# Reading a nanobody interface with a DUF4440 protein, step by step

The target is a protein containing a DUF4440 domain, and the sequence shown may be just one domain of it.

Target sequence: MTDDERAIRNVVDTWLAASKTGDLDTVLGLMTDDVLFLTPGQAPFGKDAFSKMSGGIKDVHIDGTSDIQEVQVFGEIAYLRNALRIVVTMPDGKVARRSGQTLTILRKEADGKWRVVRDANLVMADNA

Starting nanobody: EVQLVESGGGLVQAGGSLRLSCVASGILSPNAVMAWYRQPPGNERDWVATIEGDSTSIADSVKGRFTVSRDNAKNTLYLQMNSLEPEDTATYYCWDVTRLIWGQGTLVTVSS

Structure prediction before any mutation:
Amino acid sequence: MTDDERAIRNVVDTWLAASKTGDLDTVLGLMTDDVLFLTPGQAPFGKDAFSKMSGGIKDVHIDGTSDIQEVQVFGEIAYLRNALRIVVTMPDGKVARRSGQTLTILRKEADGKWRVVRDANLVMADNA
Amino acid sequence: EVQLVESGGGLVQAGGSLRLSCVASGILSPNAVMAWYRQPPGNERDWVATIEGDSTSIADSVKGRFTVSRDNAKNTLYLQMNSLEPEDTATYYCWDVTRLIWGQGTLVTVSS
């Protein structure tokens, strides 16, 4: 495993850990300023919209697991394919389950850190 | 592309009623977890109601006054709000929890 591949895998681990603790600043630091997220049913959205959608939702718990399927590095650009399982627990205890894969493009920025620049999220409802 | 569009908000006097609608542009799965949230001015989004199939839950603060339902033929989720109080003033959002898709919201203002 190369140093770049290890760093990219660490981005995923850091993202998941920060998300579980509500550490939005850490998550935002893992993405480029020009990041775009592609999600079914939504227009593409950027970093500012991500920040607004991630805050201000009371008593909802989102837990996820990640199983990285492949990491490919091409100089200062990489892609990552990840299998996710997401569980959303509502205040009344109802649970929405989602699973599927993401394809993520990362860029090694001038400070030497890998950041998410594009994220295509194909995670769907388990019963879809 | 799946979109959720809320409607039915407006200005109402305390004690009045409103019915909010949330129309999905795609077919809603019978097993989809759908929810209503509300955001009072300057506050976080508070949970109001959840529906999954025939199972419904209503937040304690509005229990007995609000009901949630869906009409599968119209691909529509409803929130019936009765005995409205000024504290119910908020932007009401429909949320497809299963797809993590929010509507754009509809404003409800309850005057005393």

The site combines target strand residues Val88, Met90, Lys94, Val95, Ala96 and Arg98 with loops around Gly41, Ile57 and Asp92, and a helical stretch at Lys52 to Ser54. Numbering runs sequentially along each chain, without an antibody scheme.

Every structure and every effect on binding here comes from computation, not experiment. At each step, a script makes mutations in the incumbent, the best nanobody so far.

## T98S

What happens when CDR3 gives up a methyl group? The mutation is predicted to be helpful, and Ser98 enters the incumbent. Like the threonine, it hydrogen-bonds through its backbone to target Arg98, though it no longer rests against target Ala125. Elsewhere, binder Trp95 picks up target Ile57, while binder Glu44 leaves target Gly56. The methyl seems dispensable, but these exchanges do not clearly explain the gain.

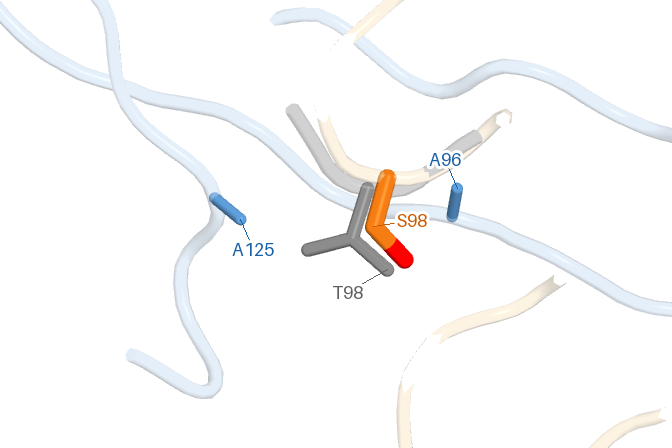
T98S near target Ala96 and Ala125, with the old side chain gray, the new one orange and target residues blue. Only one of the repeated predictions is pictured each time, with dashes for its possible hydrogen bonds; the description keeps to bonds found in a majority of the models.

## E52N + S55R

How does CDR2 take an amide and an arginine? Computed binding goes down sharply, and the incumbent stays. Binder Glu52 lies against target Lys94, to which Ser55 hydrogen-bonds. The variant has no reliable pose, but removing a negative charge and adding a positive one beside a lysine is plausibly unfavorable.

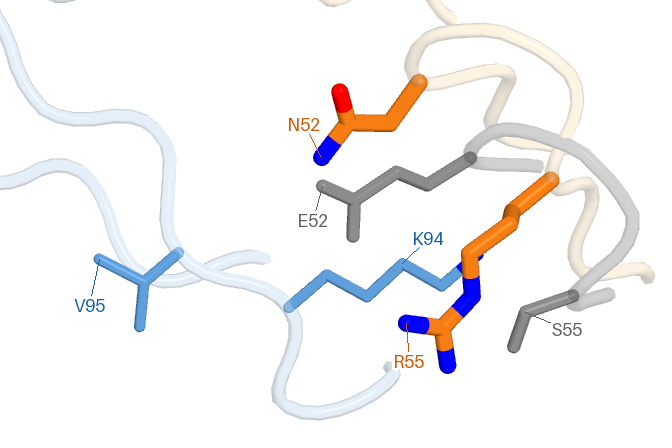
E52N + S55R beside target Lys94 and Val95.

## T50N + V97A + L100P

What comes of changing CDR2 and CDR3 together? The result is a large predicted loss, with no dependable placement on the target. In the incumbent, Thr50 meets target Asp92 and Lys94, Val97 covers target Val88, Met90 and Ala96, and Leu100 leans on target Arg98. Alanine offers less hydrophobic surface and proline restricts the backbone, but the blame cannot be divided.

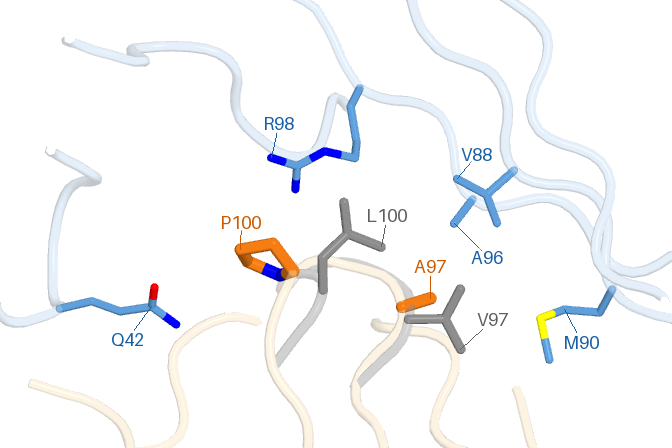
V97A and L100P, with the variant laid onto the earlier design's pose, near target Gln42, Val88, Met90, Ala96 and Arg98.

## T50K

And what of lysine alone at binder position 50? It is predicted to be strongly deleterious, leaving the pose uncertain. This single mutation shows that the position matters. Threonine's spot against target Asp92 and Lys94 probably suits a compact side chain, and repulsion from Lys94 may add to the cost.

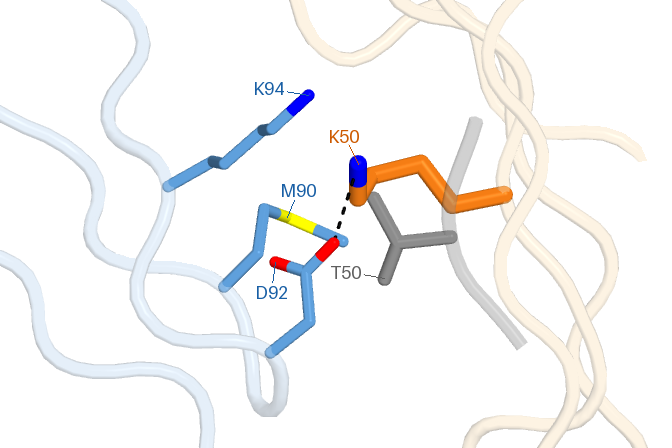
T50K near target Met90, Asp92 and Lys94.

## A35D + T56N

Do residues at the fringe of the interface matter? This pair is predicted to be very harmful. Binder Ala35 only grazes target Met90, as Thr56 does target Lys94, and the variant cannot be placed with confidence. Burying a charge near methionine could be costly, although the asparagine may contribute too.

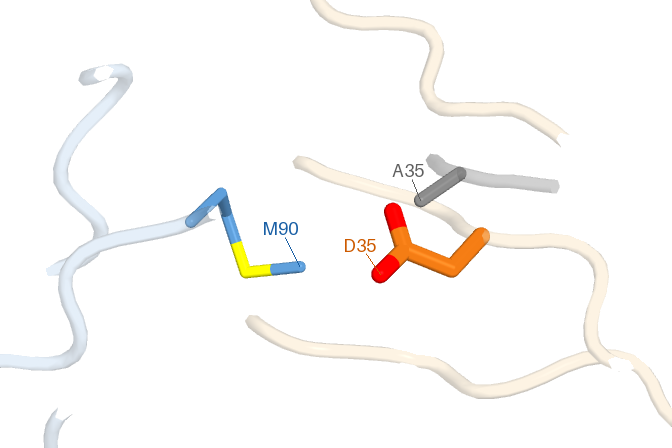
A35D next to target Met90.

## V33I + T50W

How do larger hydrophobic residues fare in CDR1 and CDR2? Computed binding falls steeply, and no trustworthy pose emerges. Binder Val33 ordinarily touches target Ala96, and isoleucine adds just one carbon. Tryptophan in Thr50's place beside target Asp92 and Lys94 is the likelier culprit, though it is not tested alone.

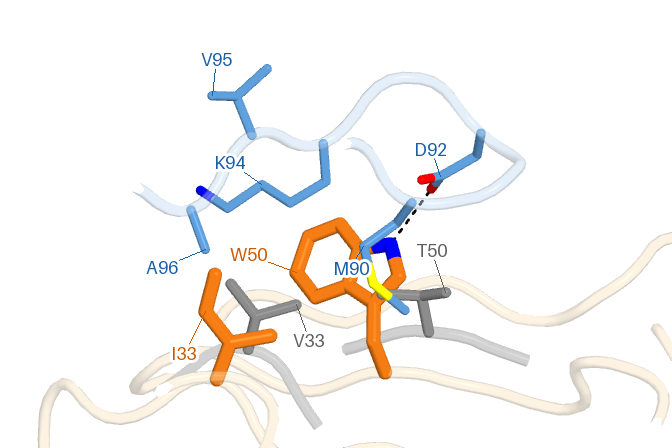
T50W and V33I near target Met90, Asp92, Lys94, Val95 and Ala96.

## V33L + L100M

What about leucine in CDR1 with methionine in CDR3? Together they bring a predicted gain, and both join the incumbent. Where Val33 meets only target Ala96, Leu33 extends along target Lys94 and Val95 as well. Met100 keeps leucine's contact with target Arg98, and the Trp95 and Glu44 changes seen with T98S reverse. Broader coverage of the strand is an attractive explanation, but the credit belongs to the pair.

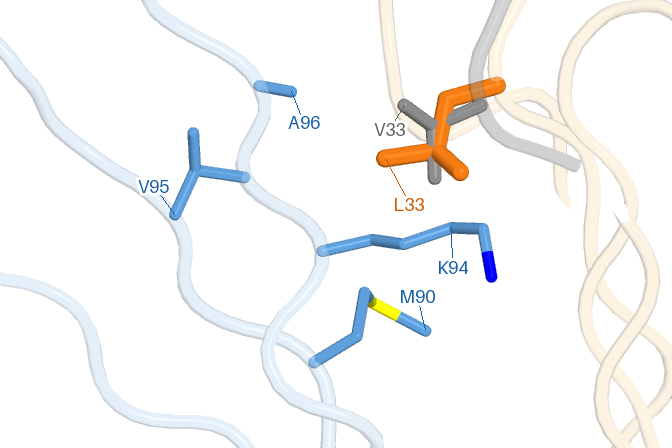
V33L alongside target Met90, Lys94, Val95 and Ala96.

## T50Y + R99W

What do two aromatic rings do? They are predicted to be highly deleterious. Binder Tyr50 keeps threonine's partners, adding target Met90 and a hydrogen bond to target Asp92. Trp99 reaches target Pro40 and Met124, whereas arginine only skims target Arg98. Yet binder Leu33 loses target Lys94 and Ala96, and binder Glu1 loses target Gly41. The rings may win their contacts by displacing better ones.

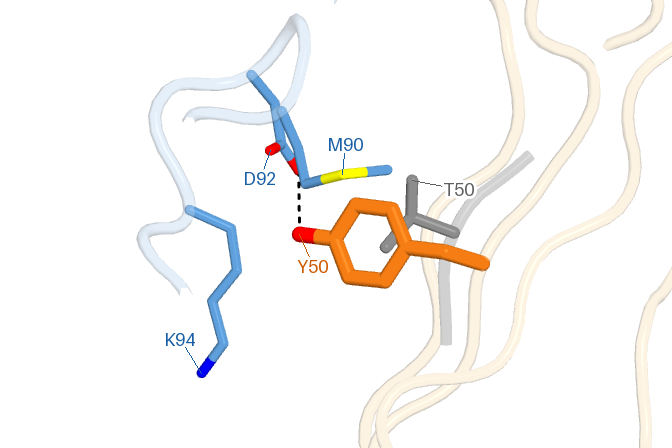
T50Y near target Met90, Asp92 and Lys94.

## I58Y

Does a tyrosine further along CDR2 make a difference? It is predicted to be neutral, so the incumbent keeps Ile58. Neither side chain touches the target consistently, which probably explains the indifference.

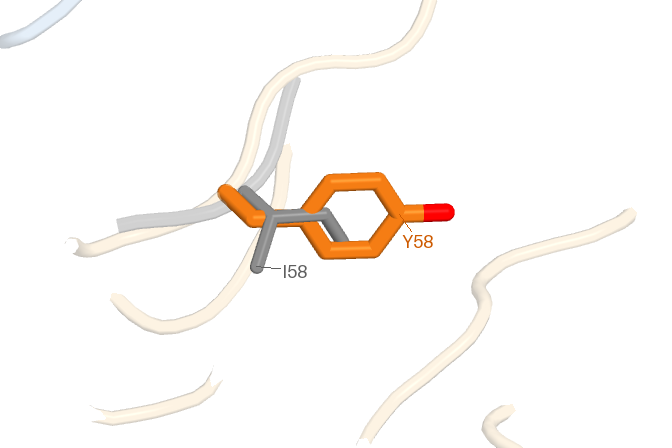
I58Y, with no target residue close enough to be drawn.

## L33Y + S55D + R99I

How does one mutation in each CDR play out? The combination produces a heavy predicted loss. Binder Asp55 forms a salt bridge with target Lys94, and Tyr33 trades target Val95 for Met90, while Ile99 stays as peripheral as arginine. However, binder Thr50 comes away from target Asp92 and Lys94, and binder Glu52 from Lys94. An appealing charge pair apparently cannot offset disturbed packing around it.

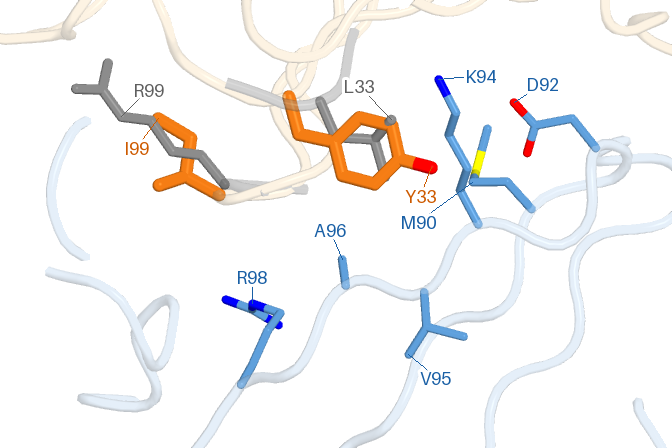
L33Y and R99I near target Met90, Asp92, Lys94, Val95, Ala96 and Arg98.

## S29L + S57G + R99N

What follows from leucine, glycine and asparagine across the three loops? Computed binding goes up, and all three are carried forward. Binder Ser57 hydrogen-bonds to target Asp92 and Lys94, which glycine merely brushes. Binder Thr50 now takes up a hydrogen bond to Asp92 and contacts target Met90 in place of Lys94. Leu29 has no lasting contact and Asn99 only faint ones. Glycine may let CDR2 settle differently, though no mutation is isolated.

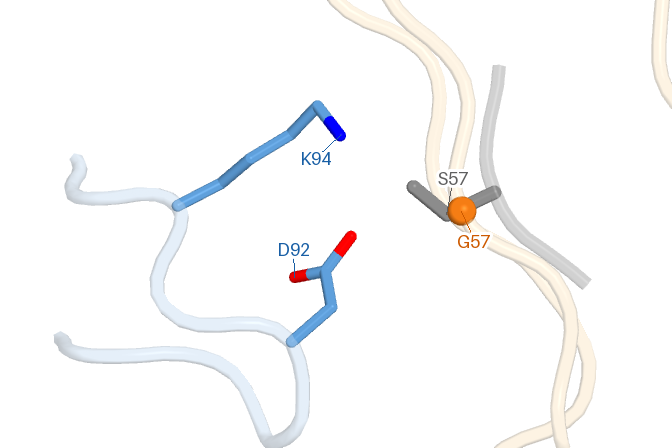
S57G beside target Asp92 and Lys94.

## L28S + D54G + M100F

Where does this trio leave the design? It is predicted to be harmless but no better, and is not kept. Binder positions 28 and 54 stay clear of the target. Phe100 retains methionine's contact with target Arg98 and adds target Val88, so there seems to be room for a ring, without evident reward.

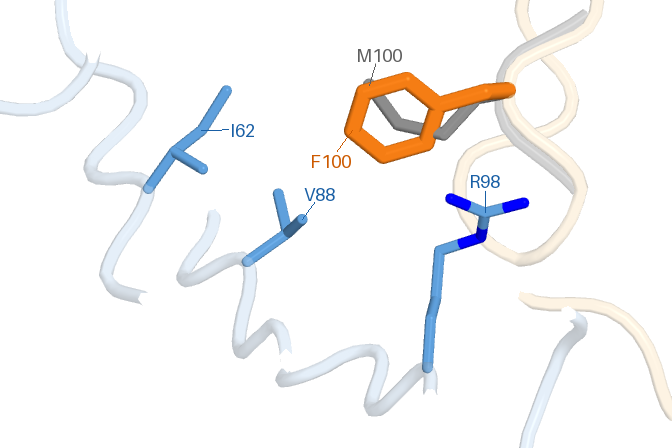
M100F near target Ile62, Val88 and Arg98.

## A35G + S55T + V97R

How are glycine, threonine and arginine received? They are predicted to be severely harmful, and the model finds no convincing pose. Arginine brings bulk and charge to where binder Val97 meets hydrophobic target Val88, Met90 and Ala96. That is a likely cause, but Ala35's light touch on target Met90 and Ser55's bond to target Lys94 are also at stake.

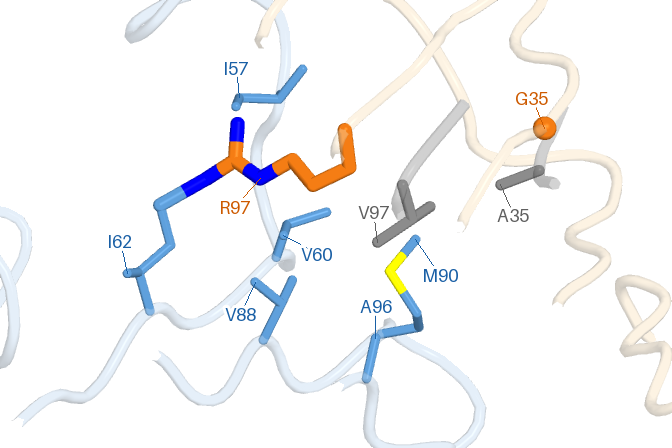
V97R and A35G near target Ile57, Val60, Ile62, Val88, Met90 and Ala96.

## G57A + V97P + N99G

What happens when backbone flexibility is redistributed? Computed binding drops a long way. Binder Ala57 gains contact with target Asp92 and Gly99 remains marginal, but Pro97 holds only target Met90, giving up valine's contacts with Val88 and Ala96. Framework Arg45 also loses its backbone hydrogen bond to target Lys58. Poorer coverage of the hydrophobic patch may explain much of this.

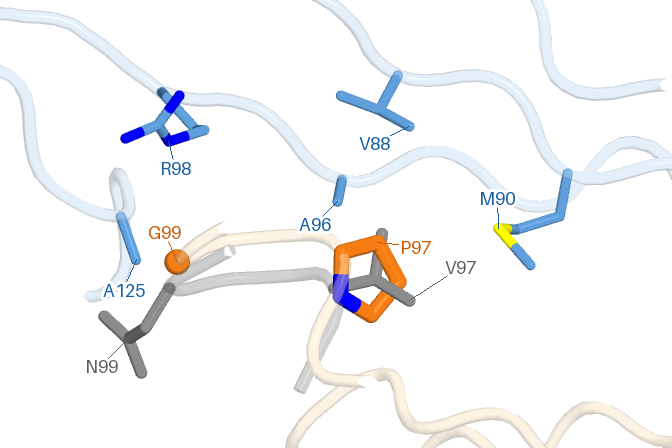
V97P and N99G near target Val88, Met90, Ala96, Arg98 and Ala125.

## P30R + A32D + M34L

What can three mutations within CDR1 do? They are predicted to be beneficial, and the variant becomes the incumbent. None of these positions holds a steady target contact, before or after. Their neighbor Leu33, however, now reaches target Met90, so the loop may present it better. That indirect explanation remains an inference.

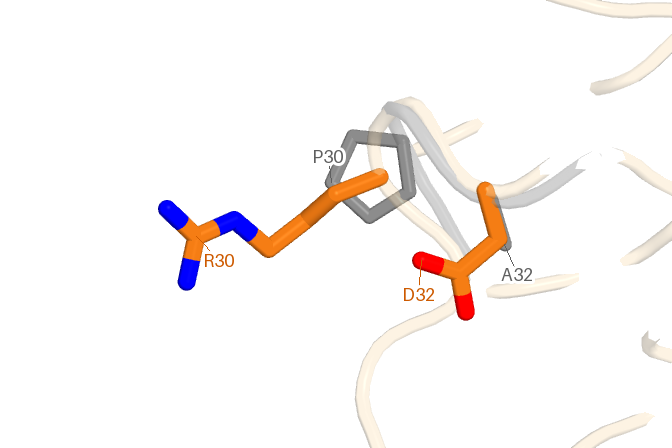
P30R and A32D, with no target residue near enough to be drawn.

## L33P + V97G

How do proline and glycine serve opposite the target's strands? A large predicted loss follows. Binder Pro33 retains only target Ala96, abandoning Met90, Lys94 and Val95, while Gly97 scarcely reaches valine's partners. Framework Tyr37 also loses target Ile57, Val60 and Met90. Binder Trp102 gains a hydrogen bond to the backbone of target Met53, apparently poor compensation for so much hydrophobic packing.

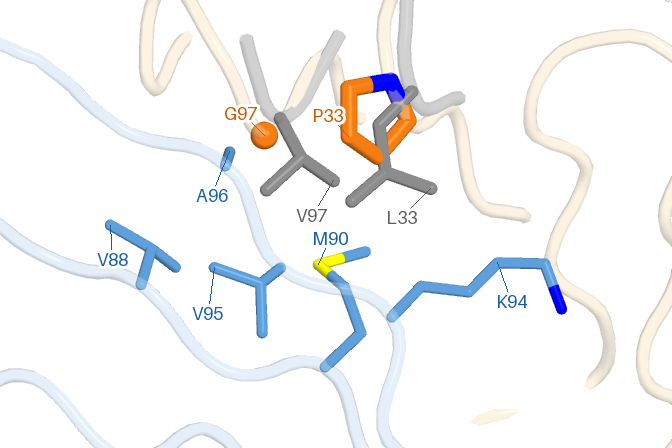
L33P + V97G opposite target Val88, Met90, Lys94, Val95 and Ala96.

## S55Y + T56A + N99Y

What is the effect of two tyrosines and an alanine? The set is predicted to be deleterious, though less drastically, and is dropped. Binder Tyr55 hydrogen-bonds to target Asp92 in place of serine's bond to Lys94, and binder Glu52 gains a salt bridge to that lysine. Ala56 loses threonine's faint contact, and Tyr99 stays peripheral. Meanwhile, binder Leu33 and Thr50 both leave target Met90, which may outweigh the polar additions.

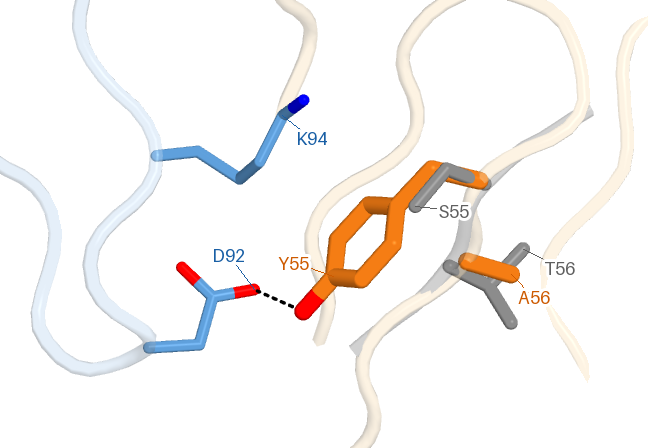
S55Y and T56A near target Asp92 and Lys94.

## The final design and what the target wants

The best design combines S29L + P30R + A32D + V33L + M34L + S57G + T98S + R99N + L100M. It is predicted to bind far better than the start, with a confidently modelled interface.

Final nanobody: EVQLVESGGGLVQAGGSLRLSCVASGILLRNDLLAWYRQPPGNERDWVATIEGDSTGIADSVKGRFTVSRDNAKNTLYLQMNSLEPEDTATYYCWDVSNMIWGQGTLVTVSS

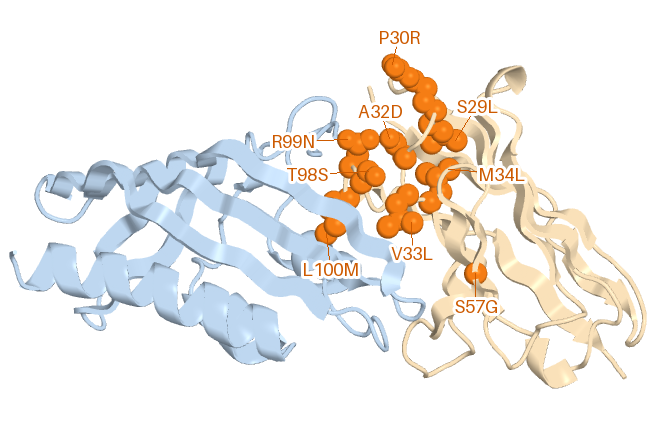
The final complex, with the target pale blue, the binder pale orange and side chains that differ from the start as orange spheres.

The predictions favor close hydrophobic coverage of target Met90 and its surroundings. Binder Leu33 and Val97 supply it along the strands, while Tyr37, Trp95 and Trp102 continue it toward target Val60 and Ile57. Every replacement of Val97 comes with a large predicted loss, though always alongside other mutations.

Around target Asp92 and Lys94, they favor compact polar residues: Thr50 bonding to the aspartate and Ser55 to the lysine, with Glu52 and Gly57 nearby. Near target Arg98, binder Ser98 provides a backbone hydrogen bond, and position 100 accommodates several sizeable nonpolar side chains.

The framework contributes too, although no step tests it. Binder Arg45 hydrogen-bonds to the target backbone between Lys52 and Lys58, Asp46 pairs with target Lys58, and Trp47 lies against target Pro91 and Asp92.

The predictions argue against bulk at binder position 50, charge near the hydrophobic patch, and proline or glycine in place of the side chains that cover it. They favor judging each new contact by what it displaces, and attending to CDR1 residues that never steadily touch the target.